Researcher: What is the target, and where does the binder sit?

Modeller: It is the large ribosomal subunit protein uL18 from an unclassified Parcubacteria bacterium. The site spans the target's sheet and its basic N-terminal stretch. All structures and binding effects here come from computational prediction, not laboratory measurement.

Researcher: The target sequence is: MSDIFEQKRISKQKRANRTRAKIFGTSERPRLCVFRSNKHLYVQIINDQIQKTLVSASDLDLKKKVVGVEAAKSVGKIAAEKAIAVKIESVVFDRGGYEYHGRVKAAAEGAREGGLKF

The starting 93-residue minibinder is: SEEELDEELKELAEKLFEPLKEKFAEELKETGHMDIDGSARLPSGLKVFINLWLLYSKEEKEFILPLNFTYRKKGEYYSVGFVIEEKAEEEEQ

Backbone model:
Amino acid sequence: MSDIFEQKRISKQKRANRTRAKIFGTSERPRLCVFRSNKHLYVQIINDQIQKTLVSASDLDLKKKVVGVEAAKSVGKIAAEKAIAVKIESVVFDRGGYEYHGRVKAAAEGAREGGLKF
Amino acid sequence: SEEELDEELKELAEKLFEPLKEKFAEELKETGHMDIDGSARLPSGLKVFINLWLLYSKEEKEFILPLNFTYRKKGEYYSVGFVIEEKAEEEEQ
Repeated sequence: MSDIFEQKRISKQKRANRTRAKIFGTSERPRLCVFRSNKHLYVQIINDQIQKTLVSASDLDLKKKVVGVEAAKSVGKIAAEKAIAVKIESVVFDRGGYEYHGRVKAAAEGAREGGLKF
Repeated sequence: SEEELDEELKELAEKLFEPLKEKFAEELKETGHMDIDGSARLPSGLKVFINLWLLYSKEEKEFILPLNFTYRKKGEYYSVGFVIEEKAEEEEQ
């Protein structure tokens, strides 16, 4: 039993992925953070010394539609290329409490292919 | 406790999401994303740094908030990440 008014509402789905890690990014080695949802992967590179986001990338920015592990690798590579453009060569990898496989591993591999050391 | 801190951080993330989504909805649909850095003090007194990223997925019609909290406890630095996703309201058919 619903009225037309409620049928226009989209069910709200909030996913909070929590991780706890003893990781700190510096100007010399900023922190590369991975965030994962069911369909997407998001990457930030953060300088914790000054509390600033230096780079952000996601598979939503890909010109070509790819999914899964392939998309995650591309995102990691793009993040690395952006980082190198602003003279970042080394990072601390923050897997965010996710297991190191699948899309998380692919993002790390892509970042290494893009030239980041960690 | 760790659970209480996690709930405070989750509540803060949810409180940040709605106003940011509402304020920037139209810009996000055009630009795709927005980075915001800031800080806050939790009810428990703990100061946290916030690096957030507000996104809109045109394919899924969802607003998305990946965010990272950073804080210091007993001389160590910690980070906690959240991703909040919410379906946008559907338009009239």

What comes of mutating the binder's aspartate 6 to glutamate and leucine 52 to phenylalanine?

Modeller: Asp6, in helix 1, forms salt bridges with target Arg18 and Arg20; Leu52, in strand 2, grazes Gln44. The mutant ranks worse. Glu6 pairs with target Lys14 and Arg18, while Phe52 stays peripheral. These contacts don't clearly explain the decline.

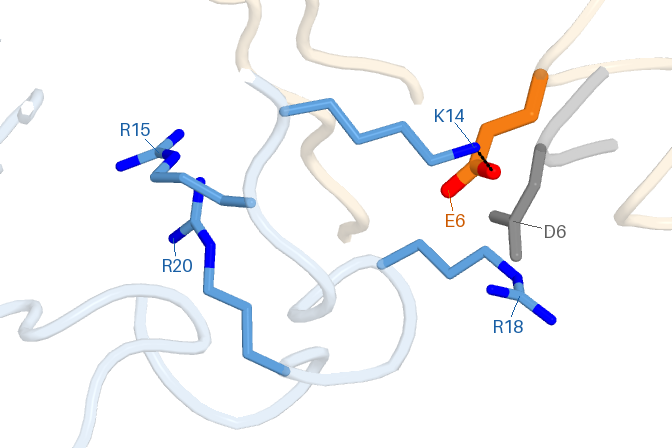
Aspartate 6 to glutamate near target Lys14, Arg18 and Arg20, with the old side chain gray, the new orange and target residues blue. Throughout, dashed lines are the polar contacts of just the one model drawn; only those that persist from model to model count as bonds in the text.

Researcher: And proline 66 to valine with asparagine 68 to aspartate?

Modeller: In strand 3, Pro66 touches target Phe35 and Tyr42, and Asn68 hydrogen-bonds to Arg31. This ranks better and becomes the parent sequence. Val66 keeps both aromatic contacts, and Asp68 forms a salt bridge with Arg31. Charge pairing or valine's preference for strands could be responsible.

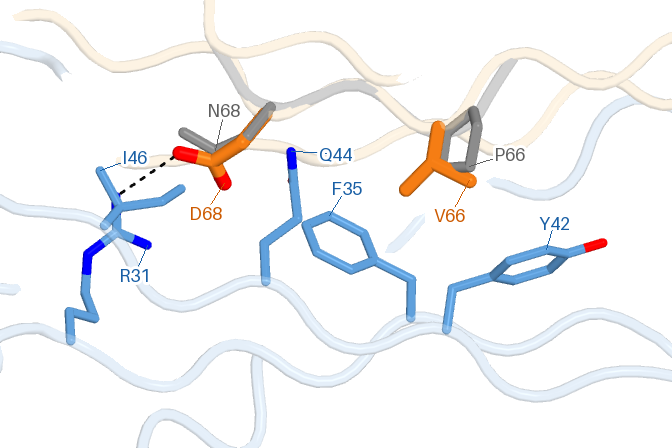
Proline 66 to valine and asparagine 68 to aspartate, with target Arg31, Phe35 and Tyr42.

Researcher: Phenylalanine 49 to methionine with glycine 81 to alanine?

Modeller: Phe49, in strand 2, rests against target Gln51; Gly81, in strand 4, pairs backbones with Gln13. The modelled interaction gets weaker. Met49 retains its partner, but the binder shifts, and Ala81 meets target Phe35 and bonds to Thr19 instead. The added methyl may disturb strand pairing.

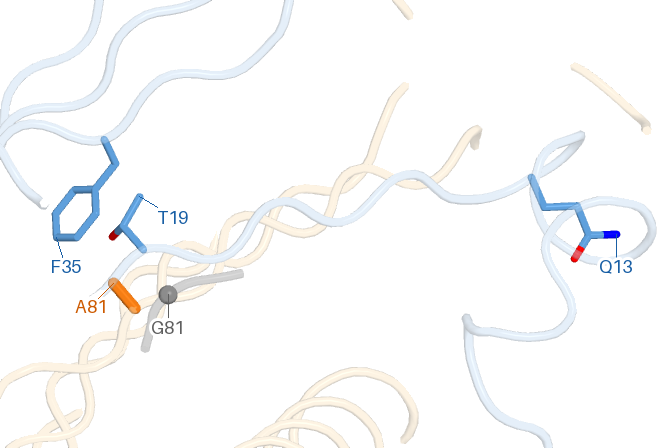
Glycine 81 to alanine, with target Gln13, Thr19 and Phe35.

Researcher: What about glutamate 62 to lysine and valine 83 to leucine?

Modeller: Glu62, in strand 3, pairs with target Arg9. Val83, in strand 4, touches target Phe35 and Tyr42 and bonds to Ser11's backbone. The combination is predicted to be neutral. Lys62 disengages and Leu83 lies against target Ser37 and Tyr42; new contacts elsewhere in the shifted pose may compensate.

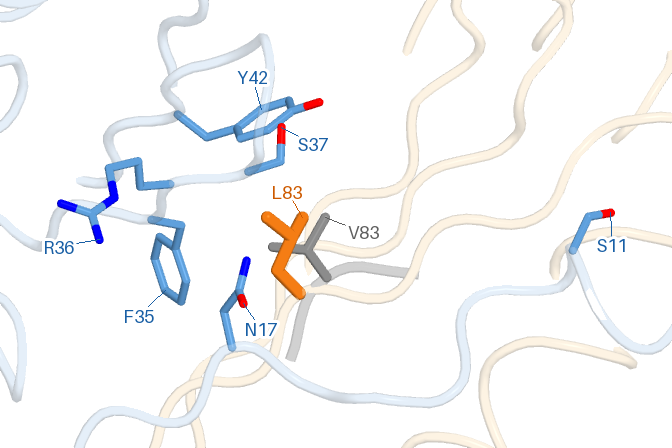
Valine 83 to leucine, with target Phe35, Ser37 and Tyr42.

Researcher: Aspartate 68 to phenylalanine and phenylalanine 82 to tyrosine?

Modeller: Asp68 holds target Arg31, while Phe82, in strand 4, touches Lys12. This is a poorer predicted binder. The pose moves, with Phe68 reaching target Cys33 and Tyr82 meeting Arg18. Extra hydrophobic contact probably cannot replace the lost salt bridge.

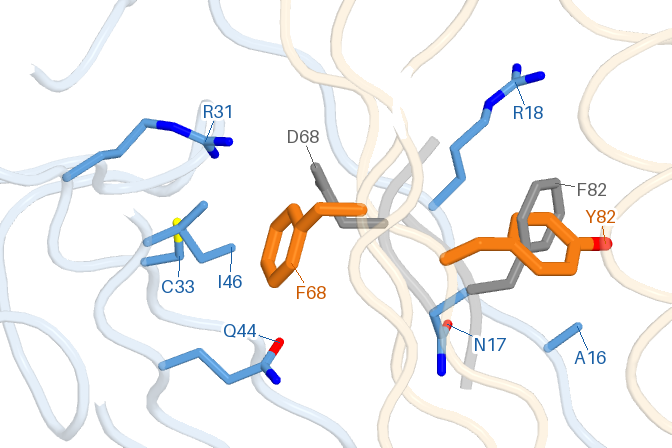
Aspartate 68 to phenylalanine and phenylalanine 82 to tyrosine, with target Arg18, Arg31 and Cys33.

Researcher: How do glutamate 22 to lysine and tryptophan 53 to threonine fare?

Modeller: Helical Glu22 has no lasting target contact; Trp53, in strand 2, covers target Tyr42 and Ser56 through Ser58. The pair is predicted to be beneficial and is kept. Lys22 remains free, while Thr53 and the backbone of binder Asn51 hydrogen-bond to target Gln44. A smaller, polar residue may let the sheets fit more closely.

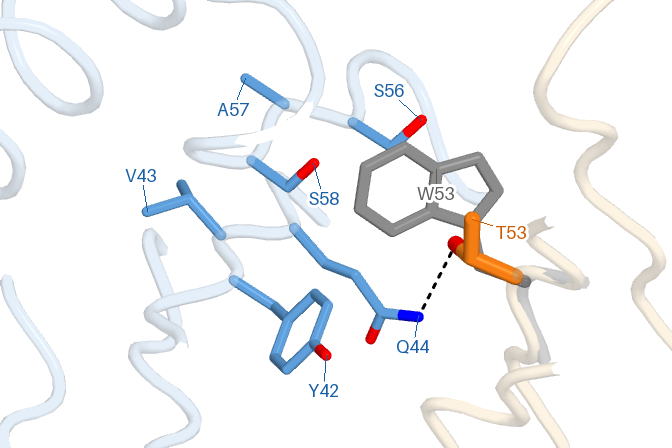
Tryptophan 53 to threonine, with target Tyr42, Gln44 and Ser56.

Researcher: Lysine 10 to isoleucine with glutamate 91 to leucine?

Modeller: Helical Lys10 brushes target Ile10, and Glu91, in the tail, brushes Ile4. The ranking is about level, so the parent sequence stays. The new isoleucine touches target Lys14 and Leu91 is free. The shifted pose seems merely to exchange contacts.

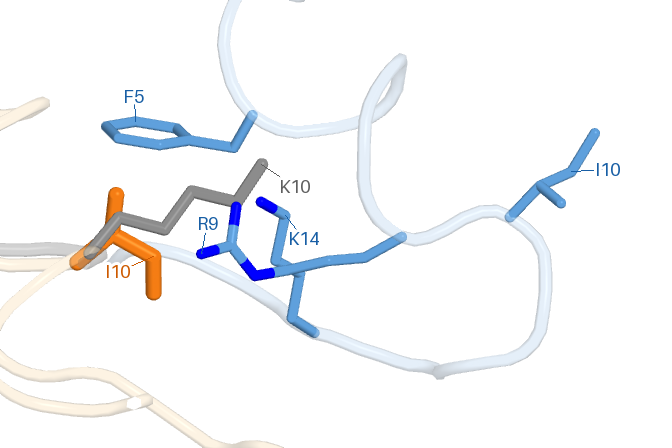
Lysine 10 to isoleucine, with target Ile10 and Lys14.

Researcher: And glutamate 14 to threonine with valine 66 to leucine?

Modeller: Helical Glu14 touches target Ile10. Val66, besides its aromatic contacts, bonds through its backbone to target Gln44. The mutant ranks worse. Thr14 loses contact, and Leu66 loses that bond as the binder moves. Leucine may be too bulky, though either mutation could contribute.

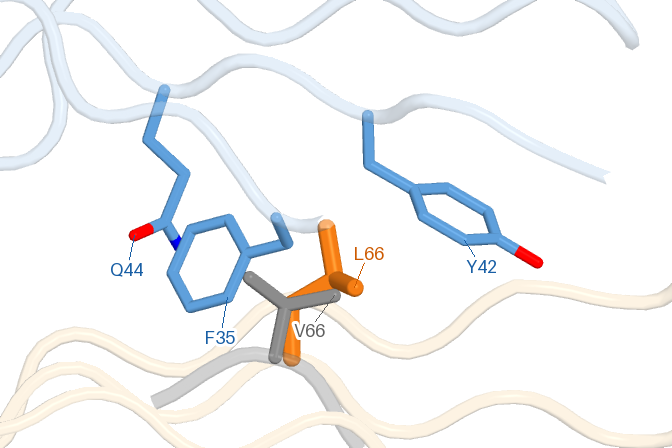
Valine 66 to leucine, with target Phe35, Tyr42 and Gln44.

Researcher: Glycine 81 to tryptophan and lysine 87 to threonine?

Modeller: Gly81 pairs with target Gln13; Lys87, further along strand 4, touches Gln7. Together they are predicted to be deleterious. Thr87 disengages, and Trp81 reaches target Asn17, Phe35, Gly96 and Tyr98 but loses the Gln13 bond. Backbone pairing may matter more than added surface.

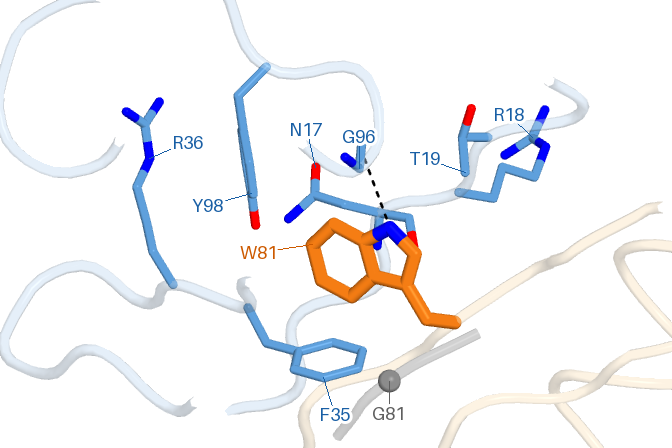
Glycine 81 to tryptophan, with target Asn17, Phe35, Gly96 and Tyr98.

Researcher: What of leucine 52 to serine and tyrosine 78 to glutamine?

Modeller: Leu52 skims target Gln44; Tyr78, in strand 4, lies against Asn17 and Arg18. The modelled interaction is essentially unchanged, and neither is kept. Both replacements make only glancing contact, suggesting neither large side chain is essential.

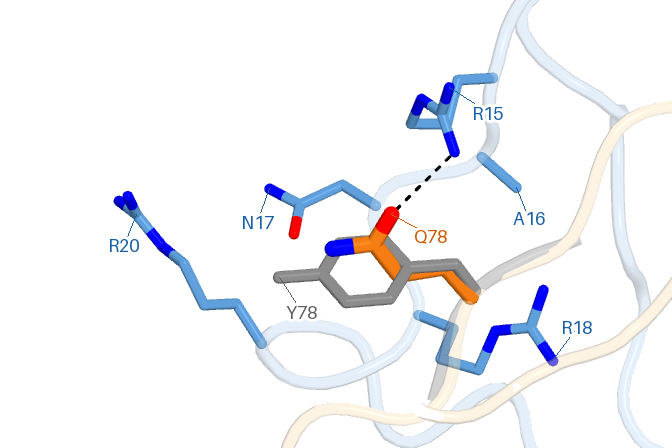
Tyrosine 78 to glutamine, with target Asn17 and Arg18.

Researcher: Isoleucine 64 to aspartate with glycine 81 to serine?

Modeller: Ile64, in strand 3, leans on target Tyr42, and Gly81 bonds to Gln13. The result is a poorer predicted binder. Asp64 adds a hydrogen bond to Tyr42, but Ser81 meets target Phe35 and loses Gln13. Crowding at 81 again seems plausible, though it is never mutated alone.

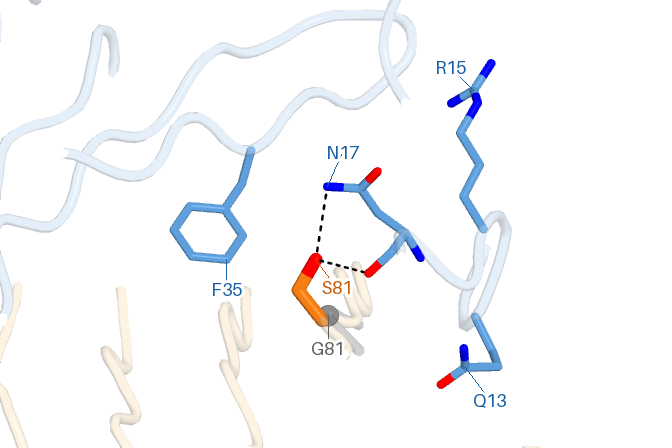
Glycine 81 to serine, with target Gln13 and Phe35.

Researcher: Aspartate 6 to leucine and glutamate 62 to glutamine?

Modeller: Asp6 now forms salt bridges with target Lys12 and Lys14, and Glu62 with Arg9. This ranks about the same and is not carried forward. Both replacements hardly reach the target, so those bridges appear dispensable.

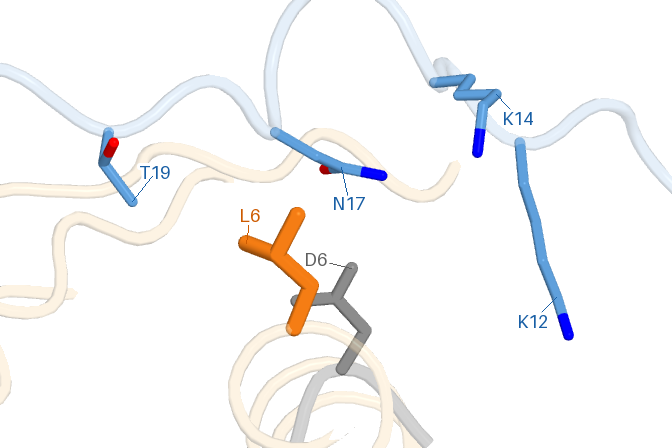
Aspartate 6 to leucine, with target Lys12, Lys14, Asn17 and Thr19.

Researcher: How about aspartate 35 to asparagine and leucine 52 to alanine?

Modeller: Asp35, in strand 1, touches target Thr53 and hydrogen-bonds to Ser56; Leu52 is still marginal. The modelled interaction gets stronger, making this the parent sequence. Asn35 keeps the same partners and Ala52 only grazes the target, so the contacts leave the gain unexplained.

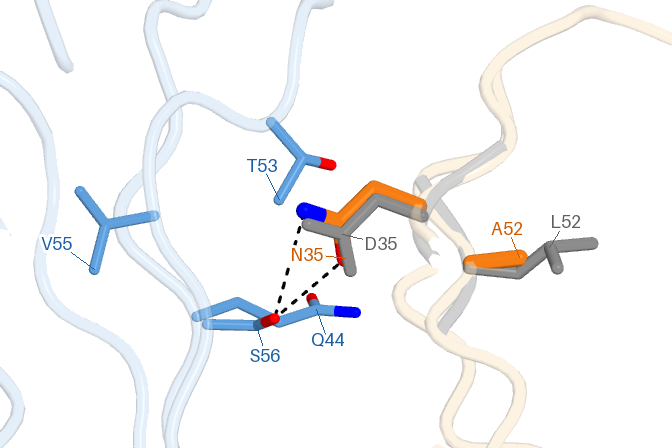
Aspartate 35 to asparagine and leucine 52 to alanine, with target Gln44, Thr53 and Ser56.

Researcher: Aspartate 37 to phenylalanine with glutamate 59 to alanine?

Modeller: Asp37, in strand 1, touches target Lys52 and hydrogen-bonds to the side chain and backbone of target Thr53. Glu59, in a loop, pairs with target Lys65. The mutant ranks far worse. Phe37 merely brushes target Gln51 and Ala59 has no partner. Losing either polar attachment could be costly.

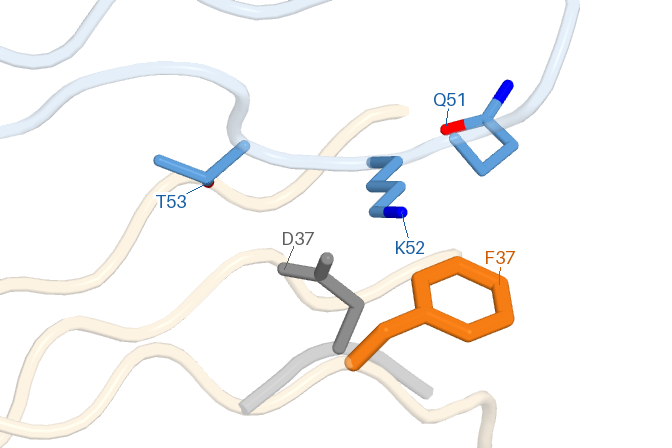
Aspartate 37 to phenylalanine, with target Gln51, Lys52 and Thr53.

Researcher: And asparagine 51 to aspartate with glutamate 85 to arginine?

Modeller: Asn51, in strand 2, hydrogen-bonds to target Gln44, Gln51 and Thr53. Glu85, in strand 4, holds target Arg9 by backbone and charge, and bonds to Ser37 and Tyr42. This is a far poorer predicted binder, with no reliable placement on the target. Aspartate lacks asparagine's donor group and arginine could repel Arg9, so either might disrupt its network.

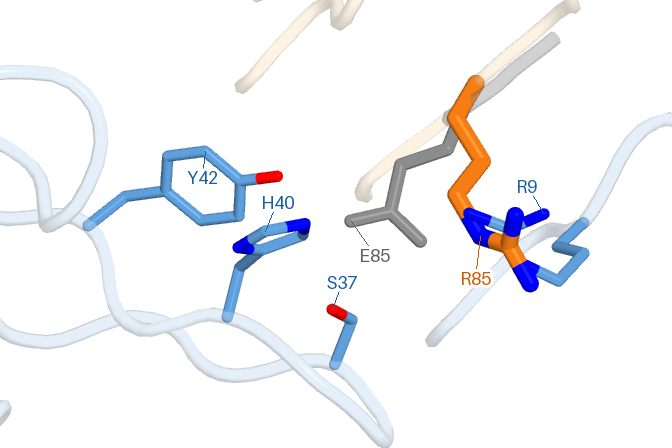
Glutamate 85 to arginine, overlaid on the parent pose, with target Arg9, Ser37 and Tyr42.

Researcher: Valine 66 to methionine and leucine 67 to isoleucine?

Modeller: Val66 engages target Phe35, Tyr42 and Gln44; neighbouring Leu67 skims Phe35. The pair is predicted to be strongly deleterious. Ile67 stays marginal, while Met66 touches all three but loses the Gln44 backbone bond in a shifted pose. As with leucine, excess length is a likely cause.

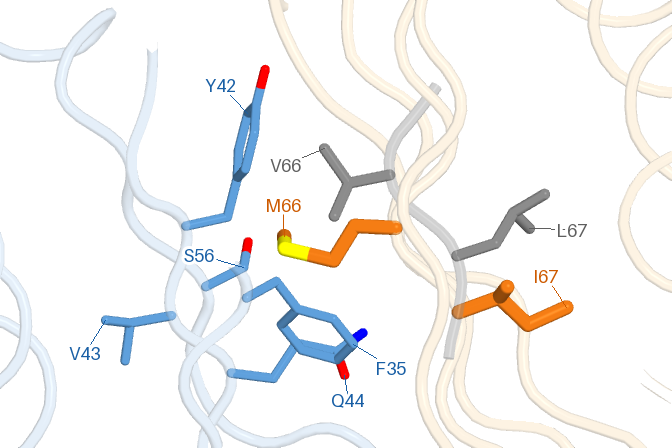
Valine 66 to methionine and leucine 67 to isoleucine, with target Phe35, Tyr42 and Gln44.

Researcher: Lysine 10 to leucine with aspartate 37 to phenylalanine?

Modeller: Lys10 grazes target Ile10, and Asp37 bonds to target Thr53. The modelled interaction gets much weaker. The binder shifts, Leu10 finds no partner, and Phe37 again forfeits the hydrogen bonds. Two large declines sharing this mutation point toward position 37.

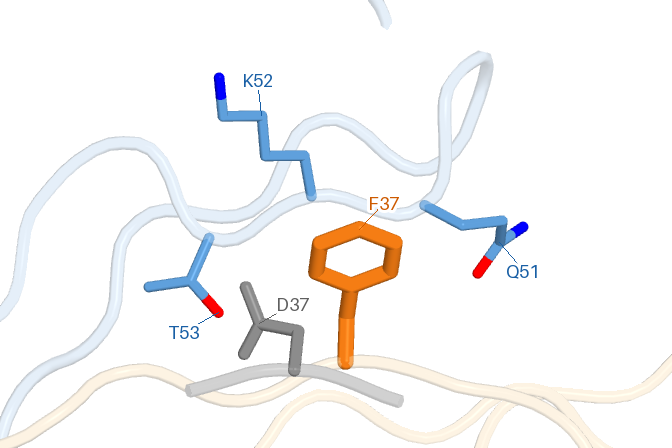
Aspartate 37 to phenylalanine beside target Gln51, Lys52 and Thr53.

Researcher: Which design ranks best overall?

Modeller: The one carrying Asn35, Ala52, Lys22, Thr53, Val66 and Asp68. It ranks far better than the start, with a confidently predicted interface: SEEELDEELKELAEKLFEPLKKKFAEELKETGHMNIDGSARLPSGLKVFINATLLYSKEEKEFILVLDFTYRKKGEYYSVGFVIEEKAEEEEQ

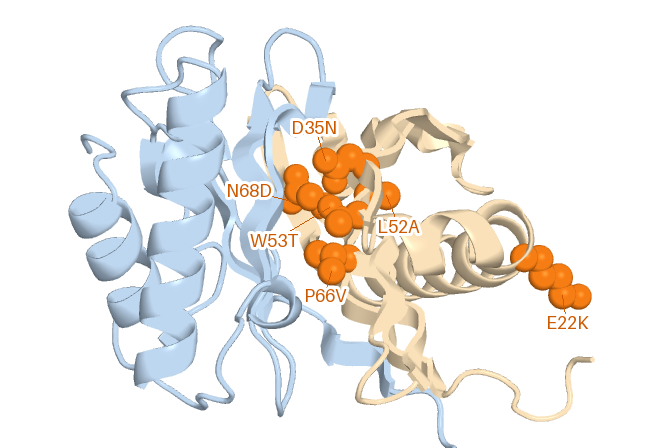
The final complex, with the target pale blue, the binder pale orange and mutated side chains as orange spheres.

Researcher: So what does this target want from a binder?

Modeller: The predictions favor backbone pairing between strand 4 and the target's N-terminal stretch, with glycine at binder position 81 and glutamate at 85 facing target Arg9. Across the sheet, they favor compact Val66 against target Phe35 and Tyr42, acidic Asp68 beside Arg31, and small hydrogen-bonding residues, binder Asp37, Asn51 and Thr53, around target Gln44 and Thr53.

They disfavor any side chain at 81, longer ones at 66, aromatic replacements at 37 or 68, and changing the charges at 51 and 85 together. Binder positions 62 and 78 look more tolerant. Because the mutations come in pairs, each single-position preference remains an inference.